The target is a Rieske (2Fe-2S) protein from Candidatus Hydrogenedentes.

Target sequence: MDFIRIAKTSEFEGVSMRSYRILGRHVGVFREPDGRFRAMEVGCRHQNADLTQARLRGDVATCPRHGWQYNMATGECLKGDGQRLRPYHCRVEGENILISALPVRSGETPETGPAKTPAE

Starting nanobody, numbered sequentially along its chain: QVQLQESGGGLVQAGGSLRLSCAASGTTFSIFAMGWYRQAPGKERELVAGIIGGTYIDYADSVKSRFTISRDNAKNTVYLQMNSLKPEDTAVYYCAAQAYSDPGIQYWGQGTQVTVSS

This is the structural model for those sequences.
């Protein structure tokens, strides 16, 4: 499985969520409270609006275009076509955040990047 | 570094066909995705077609079944075959590439004009 270097961990100093492009796809990288990294689609399935720019109430993003709603922690579609945002495999190697080139296959468990201890 | 050079644009009548080429040079072994974007006057640049990881192909809905993306790995060249062209396909078409060497960097060509007359 091919992995791509999508970001550096330093980009998340003070920020827990960022979106990136893989051609026409919006892919979100999230730093969890425990320091782990995960990746997930963040393009609204209706018109591919970047959900990281949407209004958040708790974990719920509401797409500004037609009001589709997703849980950004789990990818669950709460209002829309019922199709979830798919996760990507996510690894951390040194200061590099890597994700799989394709979304995680149905039935597969996504990898998440390990928690990082702050430098002492 | 990666350099991209587009070719094959031009003027064509509606219903006609055109083939765009994008040759990549430089550190091409690091490229994991290549594709075509287009931008019409006053509109956002949009993805038309892309190849990710060598085998996954993605098309914009508006061009599905009419456009075909393909890749010649030996030449590091990506092609866009455009059939059944419509005036709304008129745009500047840009080749794009994404590489492993720098996070978040996309490489762009200079663009090639495609004009479809009615």
């Amino acid at each position: 499985m091919d992995f791509i270097r999508i970001a550096k961990t330093s980009e998340f100093e003070g920020v827990s969520m960022r979106s990136y492009r893989i051609l026409g796809r919006h892919v979100g990288v999230f730093r969890e409270p425990d320091g782990r990294f995960r990746a997930m689609e963040v393009g609204c399935r209706h018109q591919n609006a970047d959900l990281t720019q949407a209004r958040l109430r708790g974990d719920v993003a509401t797409c500004p275009r037609h009001g589709w709603q997703y849980n950004m922690a789990t990818g669950e579609c709460l209002k829309g076509d019922g199709q979830r945002l798919r996760p990507y495999h996510c690894r951390v190697e040194g200061e590099n955040i890597l994700i799989s080139a394709l979304p995680v296959r149905s039935g597969e468990t996504p990898e998440t990047g390990p928690a990082k201890t702050p430098a002492e | 570094q990666v350099q991209l050079q587009e070719s094959g644009g031009g003027l064509v009548q509606a219903g006609g066909s055109l083939r765009l080429s994008c040759a990549a040079s430089g550190t091409t072994f690091s490229i994991f995705a290549m594709g075509w974007y287009r931008q019409a006057p006053g509109k956002e640049r949009e993805l038309v077609a892309g190849i990710i990881g060598g085998t996954y192909i993605d098309y914009a809905d508006s061009v599905k079944s009419r456009f075909t993306i393909s890749r010649d790995n030996a030449k590091n060249t990506v092609y866009l075959q455009m059939n059944s062209l419509k005036p709304e396909d008129t745009a500047v078409y840009y080749c794009a590439a994404q590489a492993y060497s720098d996070p978040g960097i996309q490489y762009w060509g200079q663009g090639t004009q495609v004009t479809v007359s009615s």

All structures and effects described here came from computational prediction, and binding was never measured.

## Trial 1: position 104

The binder bearing asparagine in place of Gly104 was predicted to fall far short of the incumbent, the best design so far and at this point the starting nanobody. This CDR3 glycine had no stable target contact, yet the variant could not be reliably placed on the target. The loop may need glycine's flexibility or small size.

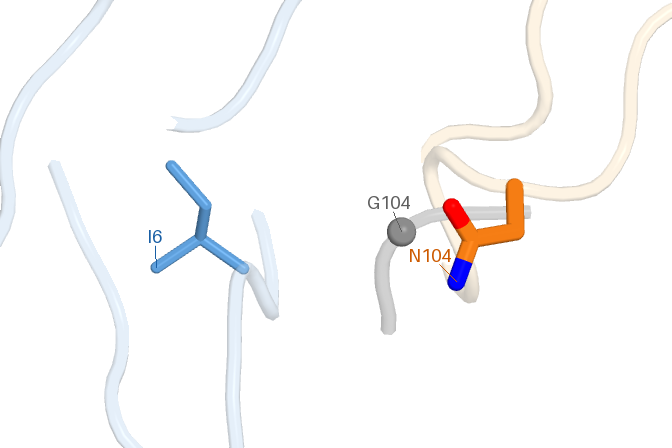
Asparagine in place of Gly104 near target Ile6, with the old residue gray, the new one orange and the target blue. In every panel, a dashed line is a polar contact in that particular model; the text follows the consensus of the predictions, so the two can differ.

## Trial 2: position 52

With phenylalanine in place of Ile52, predicted binding was far worse. The CDR2 isoleucine had nestled against target Ile22, Leu23 and Ala101, whereas the variant had no convincing binding mode. An aromatic ring probably fitted this hydrophobic patch poorly.

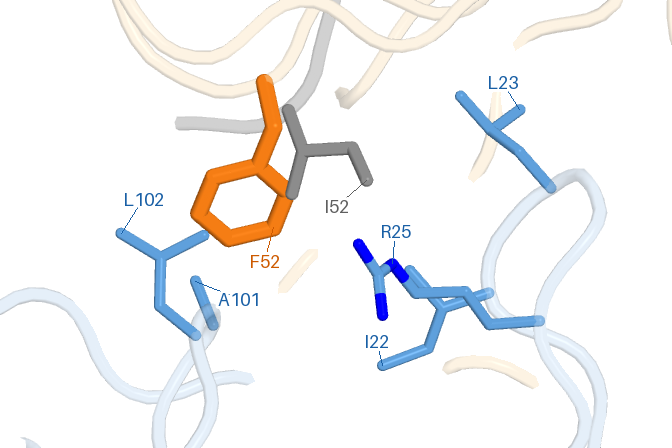
Phenylalanine in place of Ile52, overlaid on the earlier pose by target Ile22, Leu23 and Ala101.

## Trial 3: position 100

Against the incumbent, leucine in place of Tyr100 was computed to be about equivalent. The CDR3 tyrosine had rested on target Ile4, which leucine only grazed, suggesting that this contact contributed little.

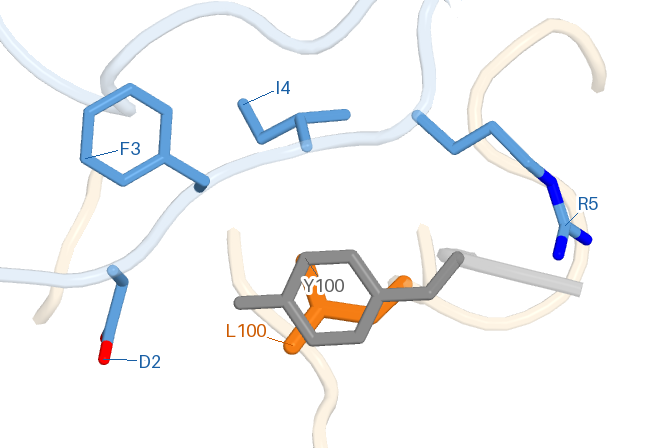
Leucine in place of Tyr100, near target Ile4 and Arg5.

## Trial 4: positions 32, 33 and 52

The binder bearing methionine in place of Phe32, leucine in place of Ala33 and methionine in place of Ile52 was predicted to underperform badly. In CDR1, Phe32 had contacted target Ile4, and Ala33 had met target Leu23, which Ile52 also touched. The variant's position was uncertain despite all three sites staying hydrophobic, and no single swap could be blamed.

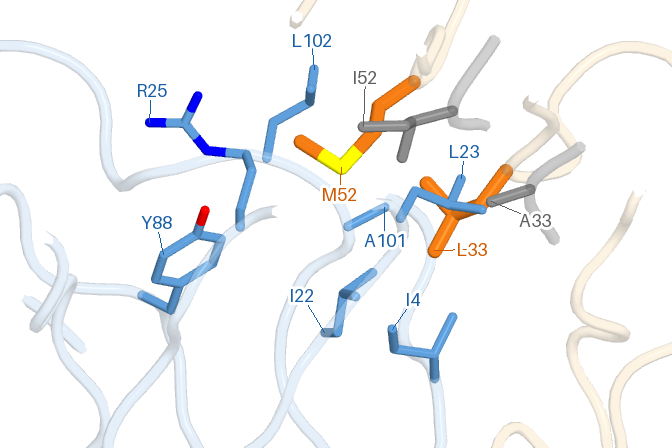
Methionine in place of Ile52 and leucine in place of Ala33, near target Ile22, Leu23 and Ala101.

## Trial 5: position 33

With leucine in place of Ala33 as the only swap, predicted binding was worse. Alanine's methyl group had sat directly against target Leu23, and the variant had no dependable placement. There was probably little room for more.

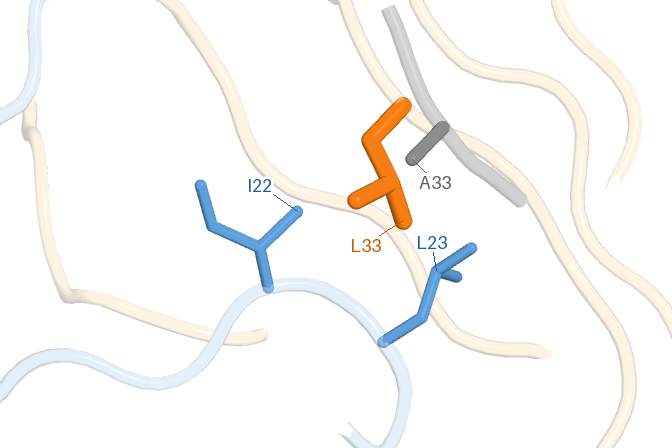
Leucine in place of Ala33, beside target Ile22 and Leu23.

## Trial 6: positions 29, 98 and 103

Serine in place of Phe29, asparagine in place of Gln98 and lysine in place of Pro103 were together computed to be better, and this design became the incumbent. Position 29 in CDR1 had no lasting target contact either way. In CDR3, the shorter Asn98 kept glutamine's hydrogen bonds to the backbone of target Arg21 and Leu23 and its contact with Ile22, while Lys103 gave up proline's contacts with target Arg5 and Ile6.

Elsewhere, binder Phe32 and Tyr100 reached target Ile6, and the backbone of binder Gly54 hydrogen-bonded to target Asp2. The binder may have settled more favorably, but no one swap could be credited.

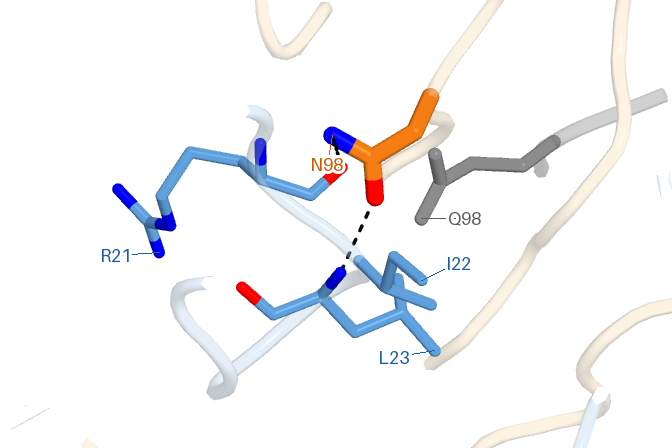
Asparagine in place of Gln98, alongside target Arg21, Ile22 and Leu23.

## Trial 7: positions 33, 56 and 58

The binder bearing methionine in place of Ala33 and glutamine in place of both Tyr56 and Asp58 was predicted to perform far below the incumbent. In CDR2, Tyr56 had hydrogen-bonded to target Arg25 and lain against it and Leu102, while Asp58 only brushed Arg25. No reliable complex emerged. Crowding at position 33 was plausible, but could not be separated from losing the ring and the charge.

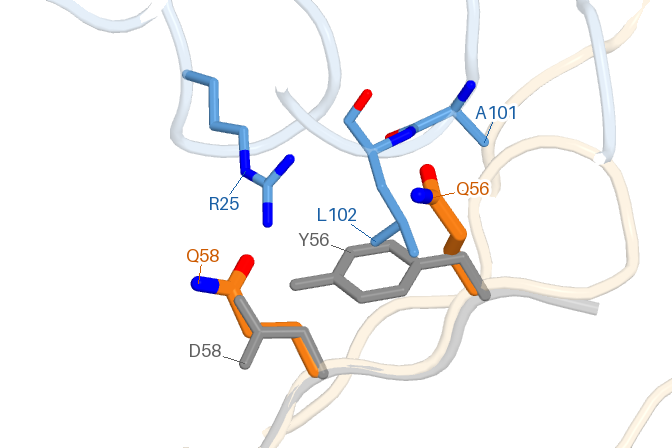
Glutamine in place of Tyr56 and Asp58, overlaid on the earlier pose by target Arg25 and Leu102.

## Trial 8: positions 33, 52 and 55

With lysine in place of Ala33, leucine in place of Ile52 and arginine in place of Thr55, predicted binding was far worse. Ala33 and Ile52 had made hydrophobic contacts, and the backbone of CDR2's Thr55 had bonded to target Asp2. The variant could not be placed with confidence. A long, charged lysine facing target Leu23 was a likely liability, though untested alone.

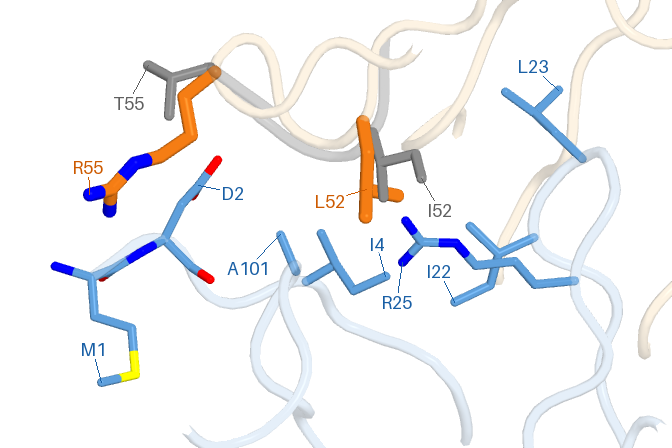
Leucine in place of Ile52 and arginine in place of Thr55, overlaid on the earlier pose by target Asp2, Ile22 and Ala101.

## Trial 9: position 106

Against the incumbent, isoleucine in place of Gln106 was computed to be worse. The CDR3 glutamine had hydrogen-bonded to the backbone of target Leu23, which isoleucine's side chain cannot do. It leaned on target Arg21 and Leu23 instead, while binder Phe32 and Tyr100 lost target Ile6 and Tyr100 returned to Ile4. The new packing apparently did not cover the losses.

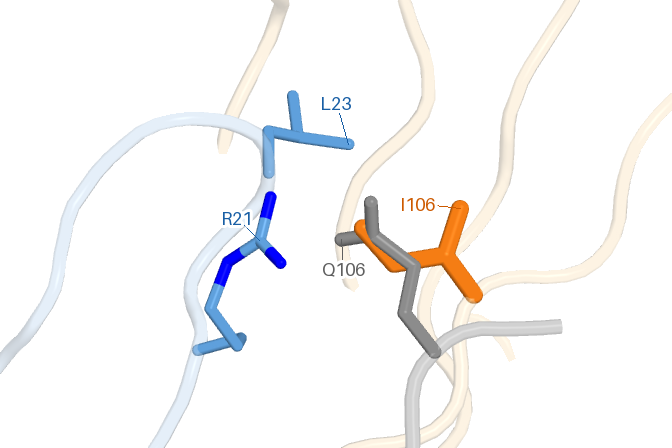
Isoleucine in place of Gln106, beside target Arg21 and Leu23.

## Trial 10: position 56

The binder bearing serine in place of Tyr56 was predicted to perform like the incumbent. Serine gave up target Arg25, stayed against Leu102 and hydrogen-bonded to Asp2 through both backbone and side chain. Binder Ile52 and framework Tyr37 gained contacts, while Phe32 and Tyr100 lost target Ile6. The changes seemed to balance, and Tyr56 was kept.

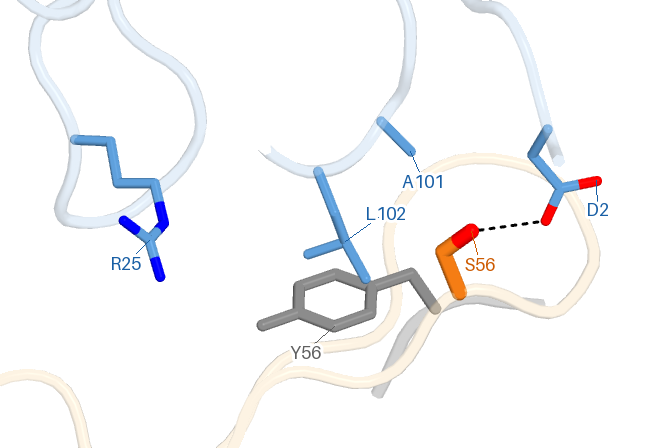
Serine in place of Tyr56, among target Asp2, Arg25 and Leu102.

## Trial 11: position 33

With tyrosine in place of Ala33, predicted binding was far worse. Alanine's close fit against target Leu23 gave way to an unresolved binding mode. As with leucine, the side chain was probably too large.

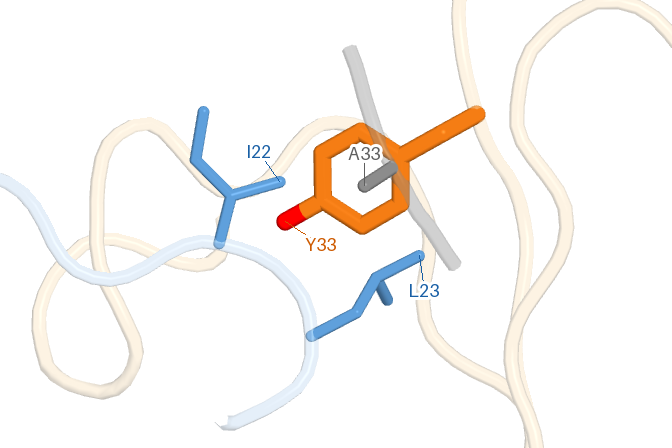
Tyrosine in place of Ala33, beside target Ile22 and Leu23.

## Trial 12: position 106

Glutamate in place of Gln106 was computed to be roughly equivalent to the incumbent and was not kept. It retained the hydrogen bond to target Leu23's backbone, added one to Gly24's and formed a salt bridge with Arg21. The cost of stripping water from a charged group may have offset these gains.

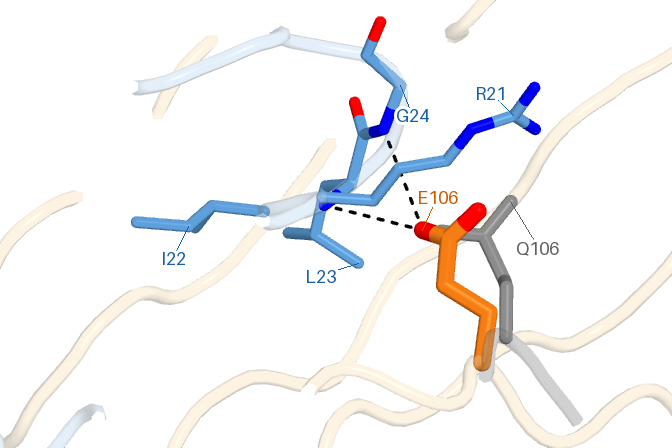
Glutamate in place of Gln106, near target Arg21, Leu23 and Gly24.

## Trial 13: position 58

The binder bearing glutamate in place of Asp58 was predicted to outperform the incumbent and replaced it. Aspartate had only skimmed target Arg25, and the longer glutamate made similarly faint contact with Arg25 and Leu23. Nearby, binder Tyr56 gained contacts with target Asp2 and Ala101, so the benefit may have been indirect.

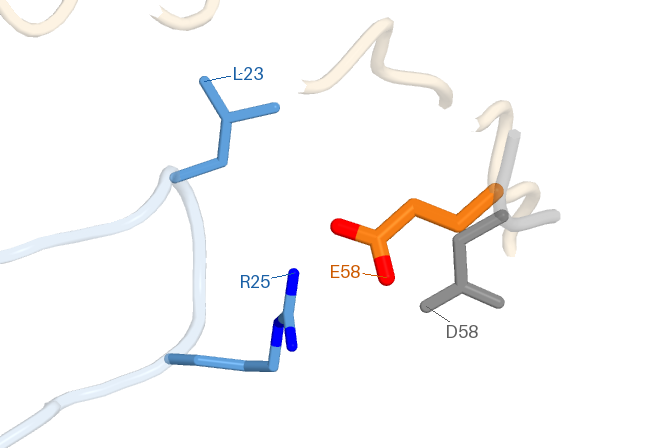
Glutamate in place of Asp58, near target Leu23 and Arg25.

## Trial 14: position 52

With leucine in place of Ile52, predicted binding was worse. Both isomers touched target Ile22 and Ala101, and framework Leu47 gained target Gly24. However, binder Phe32 lost target Ile6, Tyr56 lost Asp2, and Tyr37 lost its hydrogen bond to Gly24's backbone. Taken with the phenylalanine result, this suggested that isoleucine's shape mattered beyond its hydrophobicity.

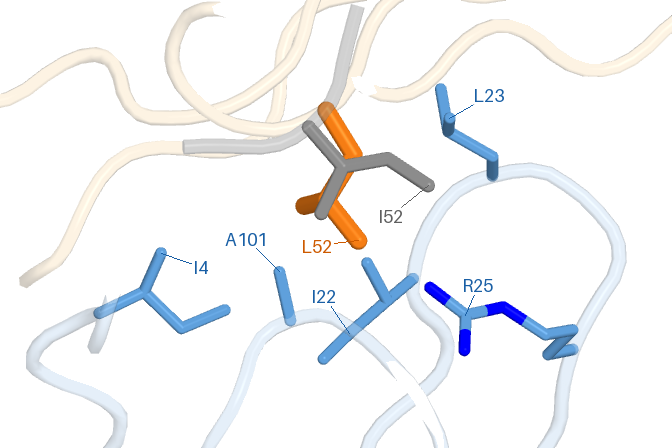
Leucine in place of Ile52, beside target Ile22 and Ala101.

## Trial 15: position 106

Against the incumbent carrying Glu58, glutamate in place of Gln106 was computed to be worse. Here both side chains only grazed target Arg21 and Leu23, and the earlier salt bridge was absent. Binder Ile52 gained target Leu23, but Tyr56 lost Asp2 and Ala101. The added charge may have lacked a partner to repay its cost.

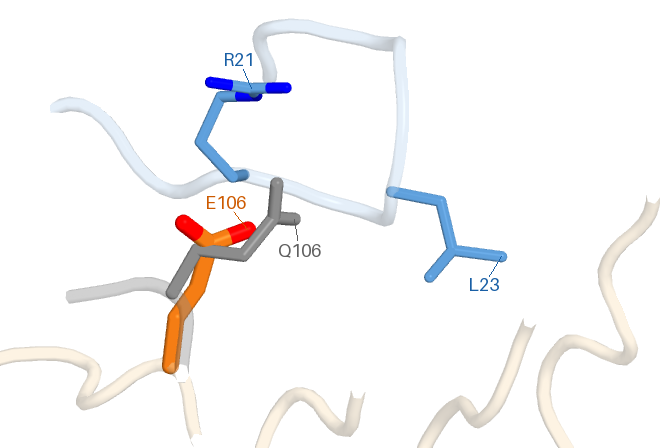
Glutamate in place of Gln106, near target Arg21 and Leu23.

## Trial 16: position 54

The binder bearing arginine in place of Gly54 was predicted to match the incumbent, which stayed. This CDR2 position bonded to target Asp2 through its backbone either way, and arginine formed no salt bridge of its own. Binder Glu58 gained one with target Arg25 while Tyr56 lost Asp2 and Ala101, apparently an even trade.

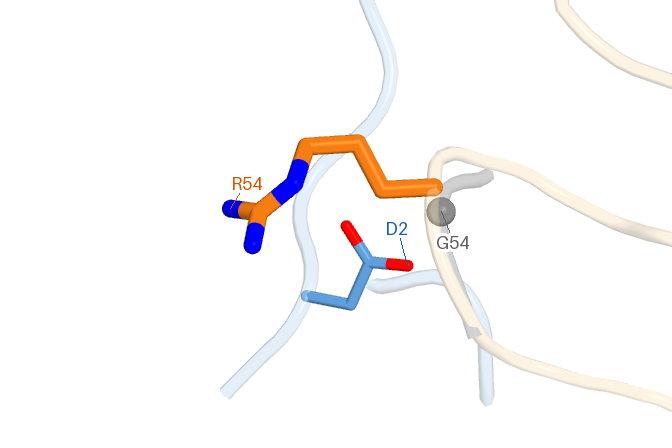
Arginine in place of Gly54, beside target Asp2.

## Trial 17: position 100

With glutamine in place of Tyr100, predicted binding was better, and the swap was carried forward. Tyrosine had by then lain along target Arg5, Ile6, Ala7 and Lys8. Glutamine kept all but Ile6 and added hydrogen bonds to Ala7's backbone and to target Asn96. Its amide probably satisfied polar groups that tyrosine had left unused and that leucine's side chain could not have bonded to.

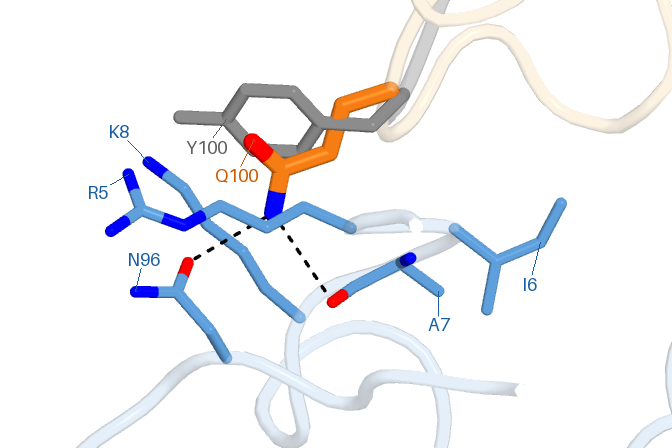
Glutamine in place of Tyr100, among target Arg5, Ala7, Lys8 and Asn96.

## Trial 18: positions 53, 98 and 101

Proline in place of Gly53, leucine in place of Asn98 and alanine in place of Ser101 were together computed to be far worse. CDR2's Gly53 had brushed target Asp2 and Ile4, while proline held no steady contact. Leu98 touched target Leu23 but lost asparagine's hydrogen bond to its backbone. CDR3's Ser101 had bonded to target Glu11 and the backbone of Ile6 and Lys8, whereas alanine merely grazed Arg5.

The binder shifted, picking up other contacts as its Phe32 left target Ile6 and Ile22. Lost polar anchors were a plausible cause, though proline may also have distorted CDR2.

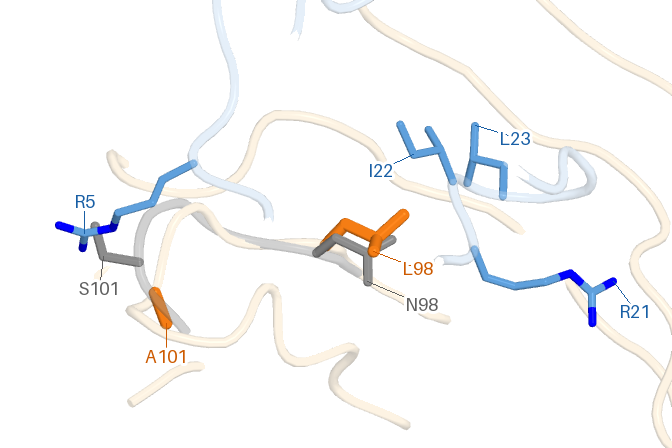
Leucine in place of Asn98 and alanine in place of Ser101, near target Arg5, Arg21 and Leu23, with the old binder overlaid on the new pose.

## Trial 19: position 56

The binder bearing serine in place of Tyr56 was predicted to underperform the incumbent by a wide margin. Tyrosine had covered target Ala101 and Leu102; serine kept Leu102 and again bonded to Asp2. Despite gains at binder Tyr37, Ile52 and Gln106, Gln100 lost target Ala7 and Lys8, including its backbone hydrogen bond. The once neutral swap may have become costly because it favored a seating incompatible with those newer contacts.

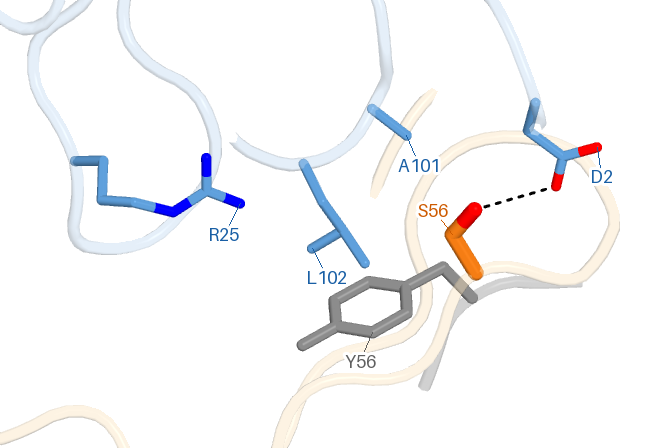
Serine in place of Tyr56, among target Asp2, Ala101 and Leu102.

## The resulting design

The best design came from trial 17 and carried Ser29, Glu58, Asn98, Gln100 and Lys103. It was predicted to bind far better than the start, with moderate confidence in the interface.

Final sequence: QVQLQESGGGLVQAGGSLRLSCAASGTTSSIFAMGWYRQAPGKERELVAGIIGGTYIEYADSVKSRFTISRDNAKNTVYLQMNSLKPEDTAVYYCAANAQSDKGIQYWGQGTQVTVSS

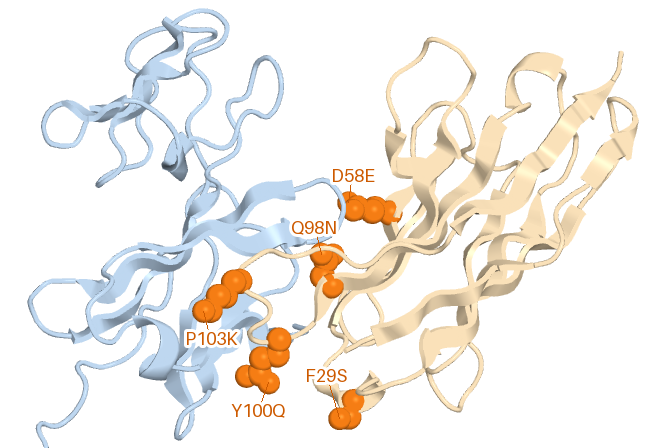
The final complex, with the target pale blue, the binder pale orange and side chains that differ from the start as orange spheres.

## What the predictions favored

The predictions favored a close hydrophobic fit around target Ile22 and Leu23. Binder Ala33, Tyr37 and Leu47 surrounded Leu23, Ile52 met Ile22 and Ala101, and Phe32 spanned Ile4, Ile6 and Ile22. Alanine was preferred at 33, isoleucine at 52 and, in the final design, tyrosine at 56 over target Ala101 and Leu102.

Around that core, they favored polar groups able to pair with exposed target backbone: Tyr37 and Asn98 at Leu23, and Gln100 and Ser101 along Ile6 to Lys8. The backbone of binder Gly54 and Thr55 held target Asp2, and glutamate was preferred to aspartate at 58.

The swaps to avoid were larger residues at 33, leucine or phenylalanine at 52, asparagine at 104, and isoleucine or glutamate at 106. New salt bridges brought no clear predicted gain, and binder Lys103 ended up near the like-charged target Arg18, a possible liability that was never tested separately. Swaps that were neutral at 56 and 106 were later predicted to hurt, so each result held only for the design in which it was tried.